Substitutions in a nanobody designed against a bacterial cytotoxin

The target was a bacterial cytotoxin, with the sequence: MKIVRTDAFKKDFEKLPKTIQEKFEKKIILFISNIKHPSLRVKKMKGHKNRWEASIDMFYRFTFEIHQDFYLFRRIGPHDDVLKRL

The starting nanobody, numbered sequentially along its chain, was: QVQLQESGGGLVQAGGSLRLSCAASAALSSFEAIGWYRQAPGKERAAAAAADSSGATHAADSVKGRFTISRDNAKNTVYLQMNSLKPEDTAVYYCAAELRRSPDVEYWGQGTQVTVSS

Here is the predicted structure of the unmutated complex.
């Protein structure tokens, strides 16, 4: 499964603290190998078709779509901000 | 078991300031992240500000420029300085932490009420 990032995701990522960027890179390895891992806290978002969220830690999240051959990463950032920007 | 104890909440007029404290029963270096959630009446609990194990900090867009998180490693304490308070900041504020060695393990304080009057 490939990972594709939106332009919004790329811009969101550049604004993150360096340590959160590094945590995300470790989490993506886990995401690819086992999306059901408990620490990812993957959850389908209510009221949206094909919108999912996952955790970097309890204060940072990212959102994504699941497609046949790829994941589309849409937004990343602090918990409250990510949930508002979908 | 880790215990988190908040203090410093109370009633304040709009435009005022409060400083919340969260005393942890463990070294702050044991947390992957530690910070503050808040829950306003009728709303879901949401993250407000956090610090990571390296000392990097952030605040949610809704409180950026007004809330500052800091820490005192010697006292195992995290602070939330809240300035320019607005009635919409009225909420129960919870200290929350995620362990570094057990990333699924979360700890929560009991909460402290902050009420901002107009």
């Amino acid at each position: 499964m490939k990972i594709v990032r939106t332009d919004a995701f790329k811009k969101d990522f550049e604004k993150l603290p360096k340590t959160i960027q590094e945590k995300f890179e470790k989490k993506i390895i886990l995401f690819i190998s086992n999306i059901k891992h408990p620490s990812l806290r993957v959850k389908k978002m209510k009221g949206h078709k094909n919108r999912w969220e996952a955790s970097i830690d309890m204060f940072y999240r990212f959102t994504f779509e699941i497609h046949q051959d790829f994941y589309l990463f849409r937004r990343i950032g602090p918990h409250d901000d990510v949930l508002k920007r979908l | 078991q880790v215990q988190l104890q908040e203090s410093g909440g109370g009633l304040v007029q709009a435009g005022g300031s409060l400083r919340l404290s969260c005393a942890a029963s463990a070294a702050l270096s044991s947390f992957e992240a530690i910070g503050w959630y808040r829950q306003a009446p009728g709303k879901e609990r949401a993250a407000a500000a956090a610090a990571d194990s390296s000392g990097a900090t952030h605040a949610a867009d809704s409180v950026k420029g007004r809330f500052t998180i800091s820490r005192d490693n010697a006292k195992n304490t995290v602070y939330l300085q809240m300035n320019s308070l607005k009635p919409e900041d009225t909420a129960v504020y919870y200290c929350a932490a995620e362990l570094r060695r057990s990333p699924d393990v979360e700890y929560w304080g009991q909460g402290t009420q902050v009420t901002v009057s107009s």

Every structure and binding outcome described here was predicted by computation rather than measured.

With p.Ala50Gly in CDR2 and p.Asp104Glu in CDR3, predicted affinity remained at about the level of the starting design, which stayed the baseline. Glycine gave up most of alanine's contact with target Phe59, and binder Ala47 also lost that ring. Glu104 rested against target Pro38 and Ser39 as the shorter aspartate had.

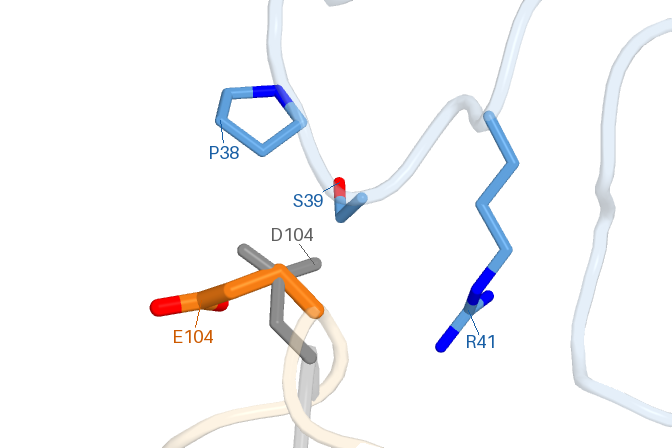
The p.Asp104Glu substitution near target Pro38, Ser39 and Arg41, with the old side chain gray, the new one orange and target residues blue. Throughout, dashed lines are the polar contacts of just the one model drawn; the description keeps to bonds found in a majority of the models.

When it came to p.Glu32Trp in CDR1 and p.Ala96Val in CDR3, modeled binding became far worse, and no reliable complex emerged. Glu32 had formed a salt bridge and a backbone hydrogen bond with target Lys23, while Ala96 had lain against target Met58. Both replacements added bulk, so crowding at either site was plausible.

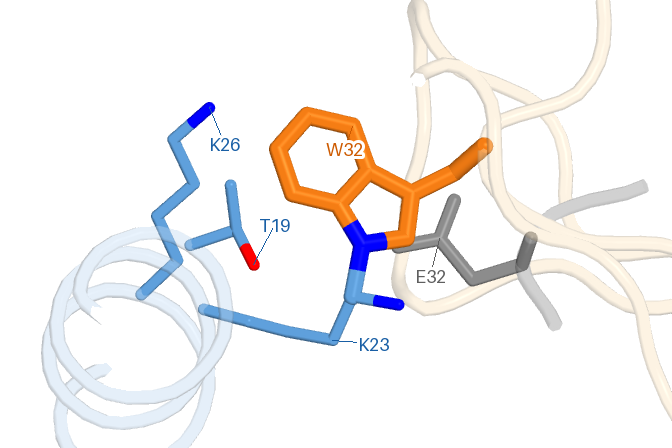
The p.Glu32Trp substitution near target Thr19, Lys23 and Lys26.

By the model's reckoning, the variant with p.Ser54Thr in CDR2 and p.Pro103Asn in CDR3 was a far weaker binder than the baseline. It could not be placed with confidence. Ser54 had only grazed target Thr19, whereas Pro103 had contacted target Ser39 and made a backbone hydrogen bond to Arg41. Losing proline may have loosened CDR3, although neither substitution was tested alone.

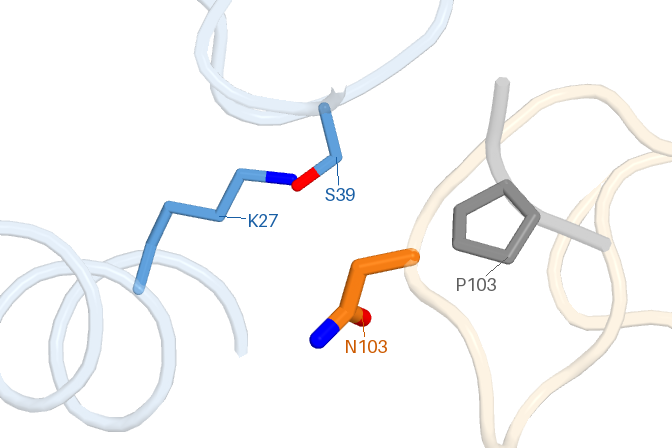
The p.Pro103Asn substitution near target Lys27 and Ser39.

The variant combining p.Glu32Ser, p.Asp52Trp and p.His58Tyr was expected to bind more strongly than the baseline, and it became the new one. In CDR2, Asp52 had offered only a hydrogen bond to target Thr19. Trp52 spread across target Thr19, Ile20, Phe59 and Tyr60 and hydrogen-bonded to Asp57, while binder Ser54 took up the bond to Thr19. Ser32 kept the backbone bond to target Lys23 without the salt bridge, and Tyr58 in CDR2 held target Pro78 but not Tyr60. Framework contacts with target His79, Asp81 and Arg85 receded. Burying an indole on a largely nonpolar patch was an attractive explanation, but the gain belonged to the three substitutions together.

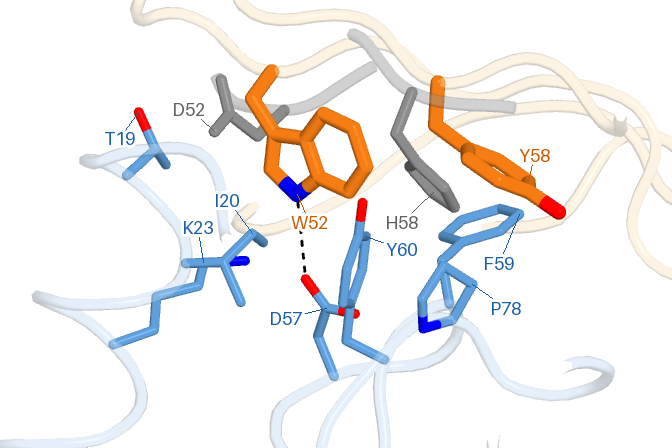
The p.Asp52Trp and p.His58Tyr substitutions among target Thr19, Ile20, Asp57, Phe59, Tyr60 and Pro78.

What was modeled next was p.Ile34Ser in CDR1 with p.Ser54Met and p.Ala56Ser in CDR2, which appeared to impair binding severely. No dependable pose was found. Ile34 had been marginal to target Phe59, as had Ala56 to target Pro17 and Thr19. Methionine could not reproduce the side-chain hydrogen bonding of Ser54, and because position 34 usually faces the nanobody core, serine there may have unsettled the fold.

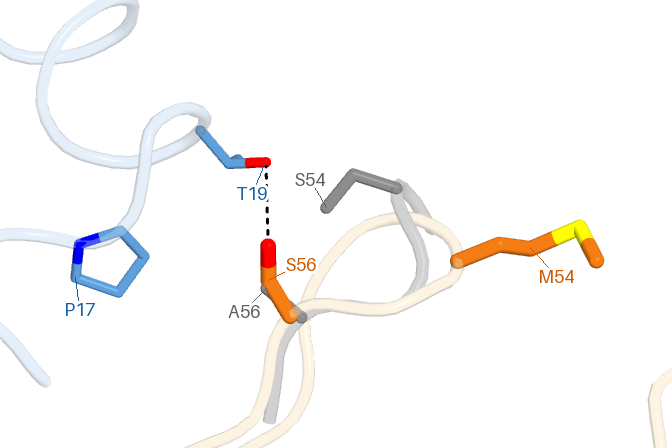
The p.Ala56Ser and p.Ser54Met substitutions near target Pro17 and Thr19.

Against the baseline, the p.Ser102Asn variant lost heavily on predicted affinity. It yielded no credible complex, although Ser102 in CDR3 had made no stable contact with the target. The contacts therefore did not explain the result.

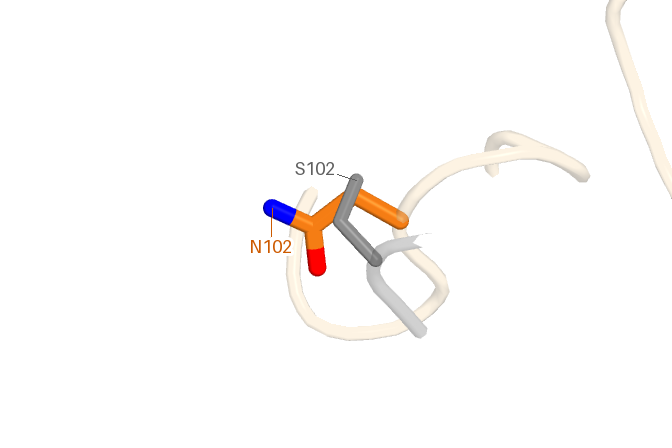
The p.Ser102Asn substitution, with no target residue close enough to be drawn.

With p.Ala50Val, p.Trp52Asp and p.Tyr58Met, all in CDR2, predicted affinity fell far below the baseline. The binding mode became uncertain. Restoring Asp52 removed the ring that had covered target Ile20, Phe59 and Tyr60, but the variant also enlarged the residue beside Phe59 and replaced the tyrosine on Pro78. Any of these could have contributed.

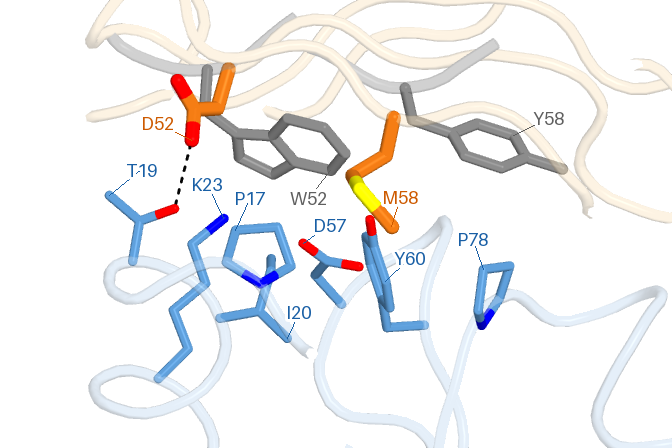
The p.Trp52Asp and p.Tyr58Met substitutions near target Thr19, Ile20, Asp57, Tyr60 and Pro78.

As for p.Ser32Gln and p.Gly35Ser in CDR1 with p.Ala96Arg in CDR3, modeled binding grew much worse, again without a trustworthy pose. Ser32 had bonded to target Lys23 through the backbone, Gly35 had brushed target Phe59, and Ala96 had brushed Met58 and Phe59. Each replacement was larger, and a charged arginine seemed poorly suited to those nonpolar side chains.

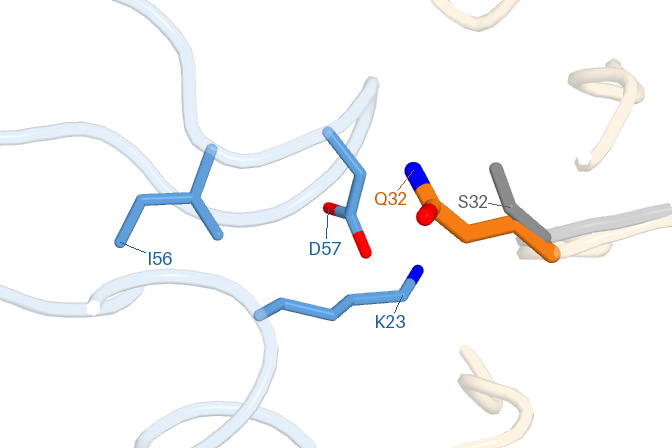
The p.Ser32Gln substitution, laid onto the earlier design's pose, near target Lys23, Ile56 and Asp57.

The model rated the variant with p.Ser54Asp in CDR2 and p.Glu106Lys in CDR3 a far weaker binder than the baseline. It could not settle on a complex. Ser54 had hydrogen-bonded to target Thr19, a role aspartate could also fill. Glu106 had formed a salt bridge with target Arg41 and touched Met58, so reversing its charge was the likelier cause.

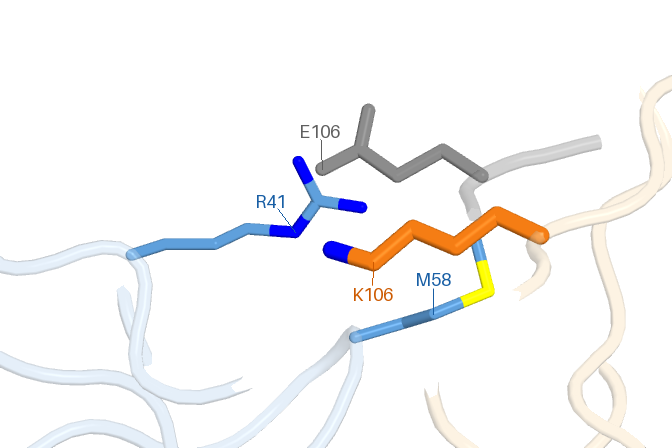
The p.Glu106Lys substitution near target Arg41 and Met58.

The variant carrying p.Ser54Ile and p.Tyr58Leu was expected to bind more weakly than the baseline. Ile54 kept only a backbone hydrogen bond to target Thr19, without serine's close fit. Leu58 contacted target Tyr60 as well as Pro78, and binder Ala56 and Glu106 gained contacts with target Pro17 and Arg41, respectively. These additions apparently did not offset losing the small polar side chain, the aromatic ring or both.

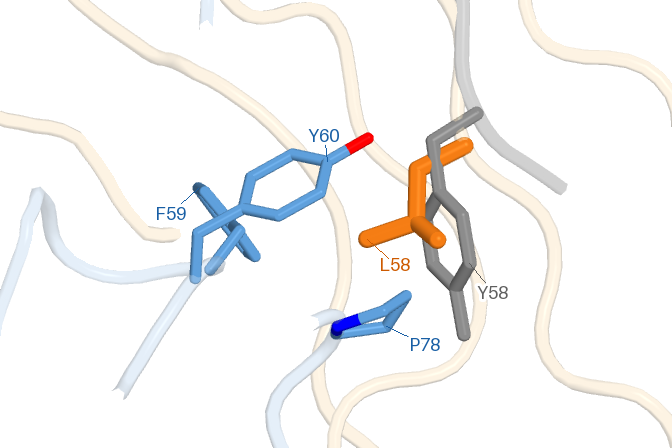
The p.Tyr58Leu substitution near target Phe59, Tyr60 and Pro78.

Modeled together, p.Ala33Val in CDR1 and p.Ser54Asp appeared to enhance binding, and this variant became the baseline. Val33 met target Asp57 and Phe59 as alanine had, perhaps filling the space more fully. Asp54 preserved the hydrogen bond and close contact with target Thr19. Binder Ser32 exchanged its backbone bond to target Lys23 for a side-chain one, and Glu106 settled against target Arg41. Neither substitution could be credited alone, but the tolerance of Asp54 pointed to Lys106 as the problem in the earlier pairing.

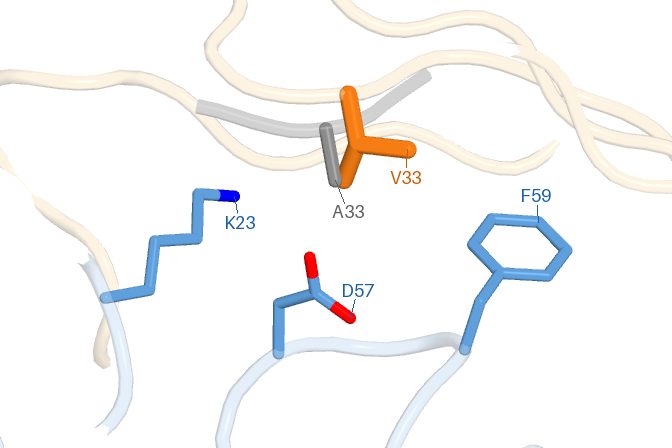
The p.Ala33Val substitution near target Lys23, Asp57 and Phe59.

Against this baseline, the p.Ser32Glu variant lost on computed affinity. Restoring the original glutamate replaced serine's hydrogen bond to target Lys23 with a salt bridge and side-chain packing, while binder Asp104 lost a backbone hydrogen bond to target Arg41. Charge pairing was evidently not enough, possibly because a long, flexible acid cost more to immobilize and desolvate than it returned.

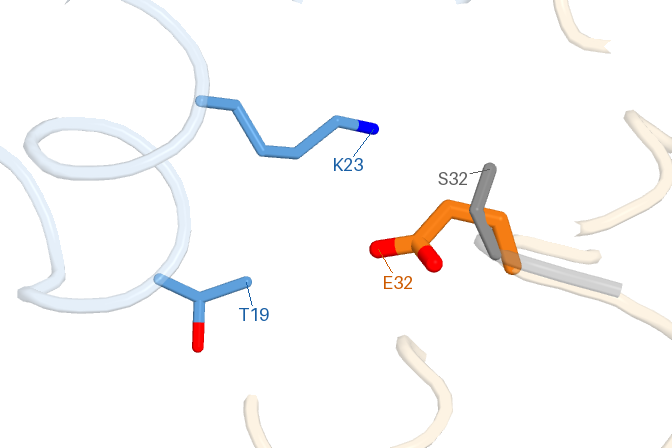
The p.Ser32Glu substitution near target Thr19 and Lys23.

With p.Ala96Val and p.Val105Trp in CDR3, predicted affinity was diminished relative to the baseline. Val96 reached target Phe59 as well as Met58, and binder Tyr58 also gained Phe59, but Trp105 found no lasting partner where valine had skimmed target Arg41. Binder Pro103 and Asp104 lost their backbone bonds to Arg41, and Asp104 left target Pro38. Added bulk at either position may have displaced the loop.

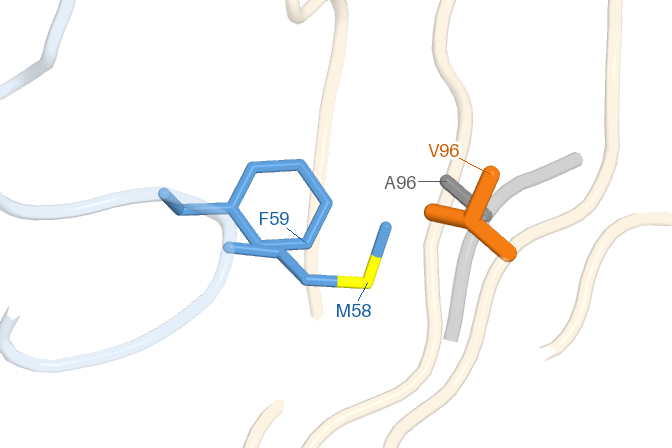
The p.Ala96Val substitution near target Met58 and Phe59.

When it came to p.Glu106Asp, modeled binding became worse. Aspartate retained the salt bridge with target Arg41 and the contact with Met58, but no longer lay against the arginine, and binder Asp104 lost its backbone bond to that residue. The extra methylene of glutamate seemed to matter even with the charge conserved.

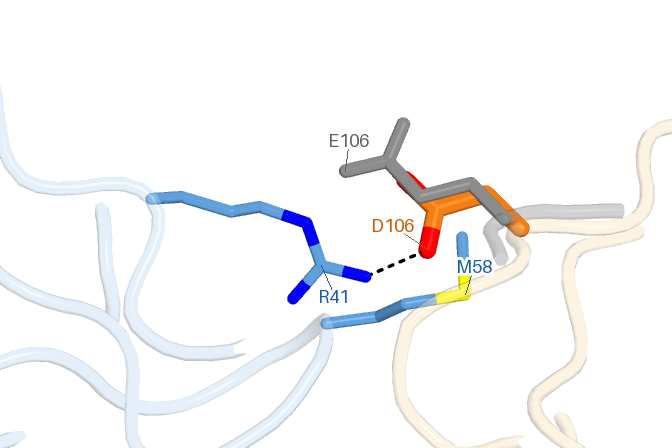
The p.Glu106Asp substitution near target Arg41 and Met58.

By the model's reckoning, the variant pairing p.Ser32Gly with p.Glu106Asp was a far weaker binder than the baseline. Asp106 behaved as before, while Gly32 lost the hydrogen bond to target Lys23, and binder Asp104 let go of target Pro38 and its bond to Arg41. The drop exceeded that for p.Glu106Asp alone, suggesting that serine contributed through its hydroxyl or by keeping CDR1 less flexible.

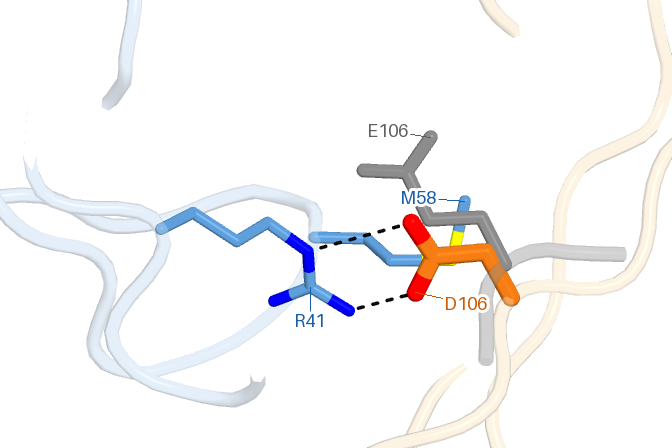
The p.Glu106Asp substitution of this paired variant near target Arg41 and Met58.

The p.Glu106Lys variant was expected to bind far more weakly than the baseline. Lysine still touched target Arg41 and Met58, but the salt bridge gave way to a positive charge close to target Arg41 and Arg61. Binder Pro103 also lost its backbone bond to Arg41. This isolated substitution supported electrostatic repulsion as the explanation for the earlier Lys106 result.

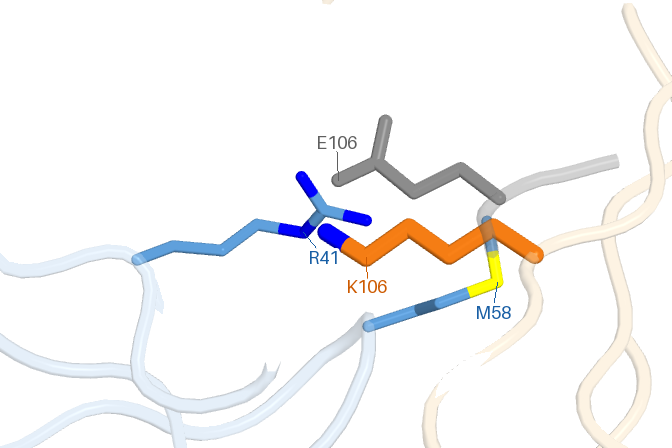
The p.Glu106Lys substitution near target Arg41 and Met58.

The p.Ala96Tyr substitution, modeled alone, appeared to impair binding greatly. No convincing complex remained. Alanine had fitted against target Met58, and there was probably no room for a phenol ring, in keeping with the predicted losses of every variant that enlarged this position.

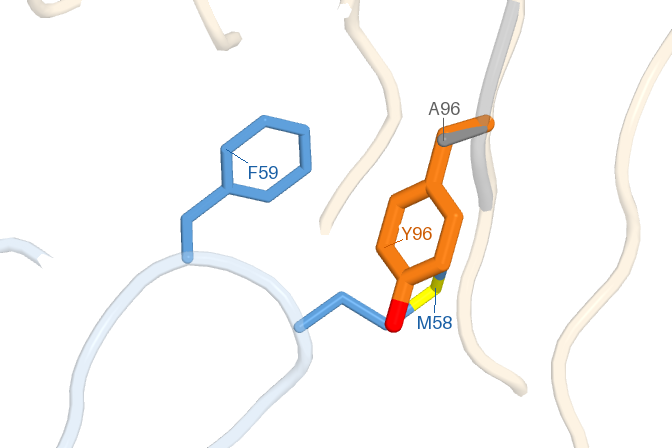
The p.Ala96Tyr substitution, laid onto the earlier design's pose, near target Met58 and Phe59.

Against the baseline, the p.Ala56Leu variant won on predicted affinity and was carried forward. Alanine in CDR2 had scarcely reached target Pro17 and Thr19, whereas leucine rested on both and on Ile20, probably extending the nonpolar surface buried by binder Trp52. The backbone bond from binder Asp104 to target Arg41 disappeared here too, so its loss was unlikely to explain the earlier declines by itself.

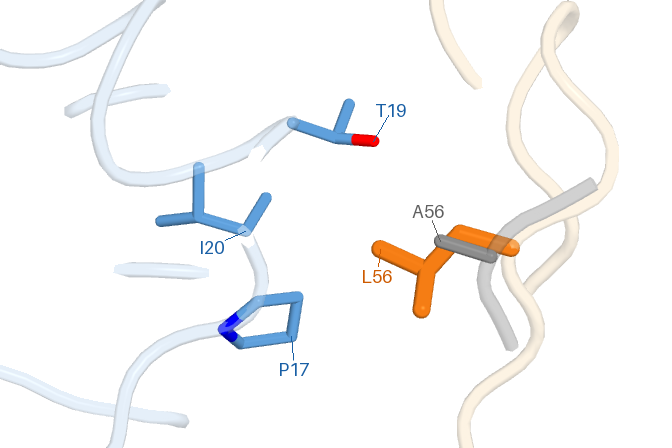
The p.Ala56Leu substitution near target Pro17, Thr19 and Ile20.

With p.Ser30Asp in CDR1 and p.Leu99Arg and p.Val105Leu in CDR3, predicted affinity was essentially retained, and the baseline was unchanged. Positions 30 and 99 did not engage the target consistently before or after, and Leu105 only skimmed target Arg41, as valine had. The new charges presumably faced solvent.

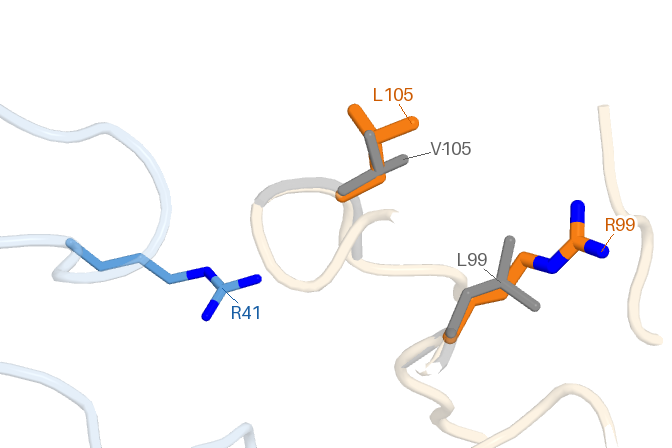
The p.Val105Leu and p.Leu99Arg substitutions near target Arg41.

The best design overall thus carried p.Glu32Ser, p.Ala33Val, p.Asp52Trp, p.Ser54Asp, p.Ala56Leu and p.His58Tyr. It had a confidently modeled interface and was predicted to bind far better than the starting nanobody.

Its sequence was: QVQLQESGGGLVQAGGSLRLSCAASAALSSFSVIGWYRQAPGKERAAAAAAWSDGLTYAADSVKGRFTISRDNAKNTVYLQMNSLKPEDTAVYYCAAELRRSPDVEYWGQGTQVTVSS

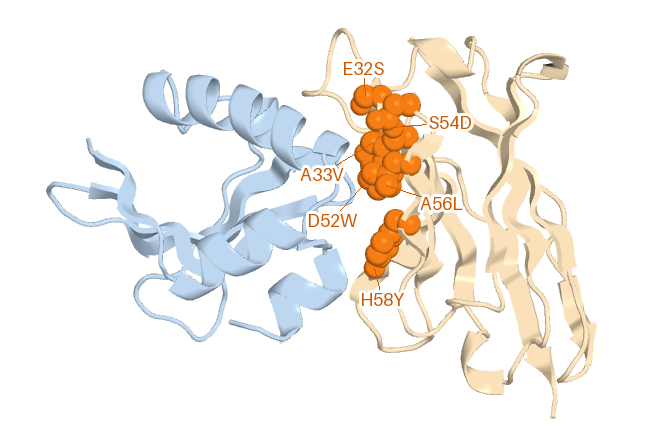
The whole final complex, with the target pale blue, the binder pale orange and the side chains that differ from the start shown as orange spheres.

Taken together, the predictions favored nonpolar coverage of the target surface formed by Pro17, Thr19, Ile20, Phe59 and Tyr60. Binder Leu56 and Trp52 supplied it, with the tryptophan also hydrogen-bonding to target Asp57. Around them, the favored binder residues were a small hydrogen-bonding serine or aspartate at 54 for target Thr19, valine at 33 against Asp57 and Phe59, and tyrosine at 58 on Pro78. Of these, only Leu56 was shown to help in isolation. At binder position 32, serine was preferred to glutamate or glycine, although its bond to target Lys23 did not persist in the final model.

The rest of the interface centered on target Arg41, Met58 and Phe59. The predictions favored glutamate at binder position 106, with both the charge and the reach for Arg41, and the small alanine at 96. Binder Glu98 paired with Arg41, Tyr37 and Glu98 bonded to the Met58 backbone, Trp108 lay against Met58, and Ala47 against Phe59, though none of these was varied. Binder Ala50 also lined Phe59, while Pro103 bonded to Arg41 and Asp104 met Pro38 and Ser39. The predictions argued against a positive charge or shorter acid at 106, added bulk at 96, and the assumption that a CDR3 residue without target contacts, such as Ser102, was free to change.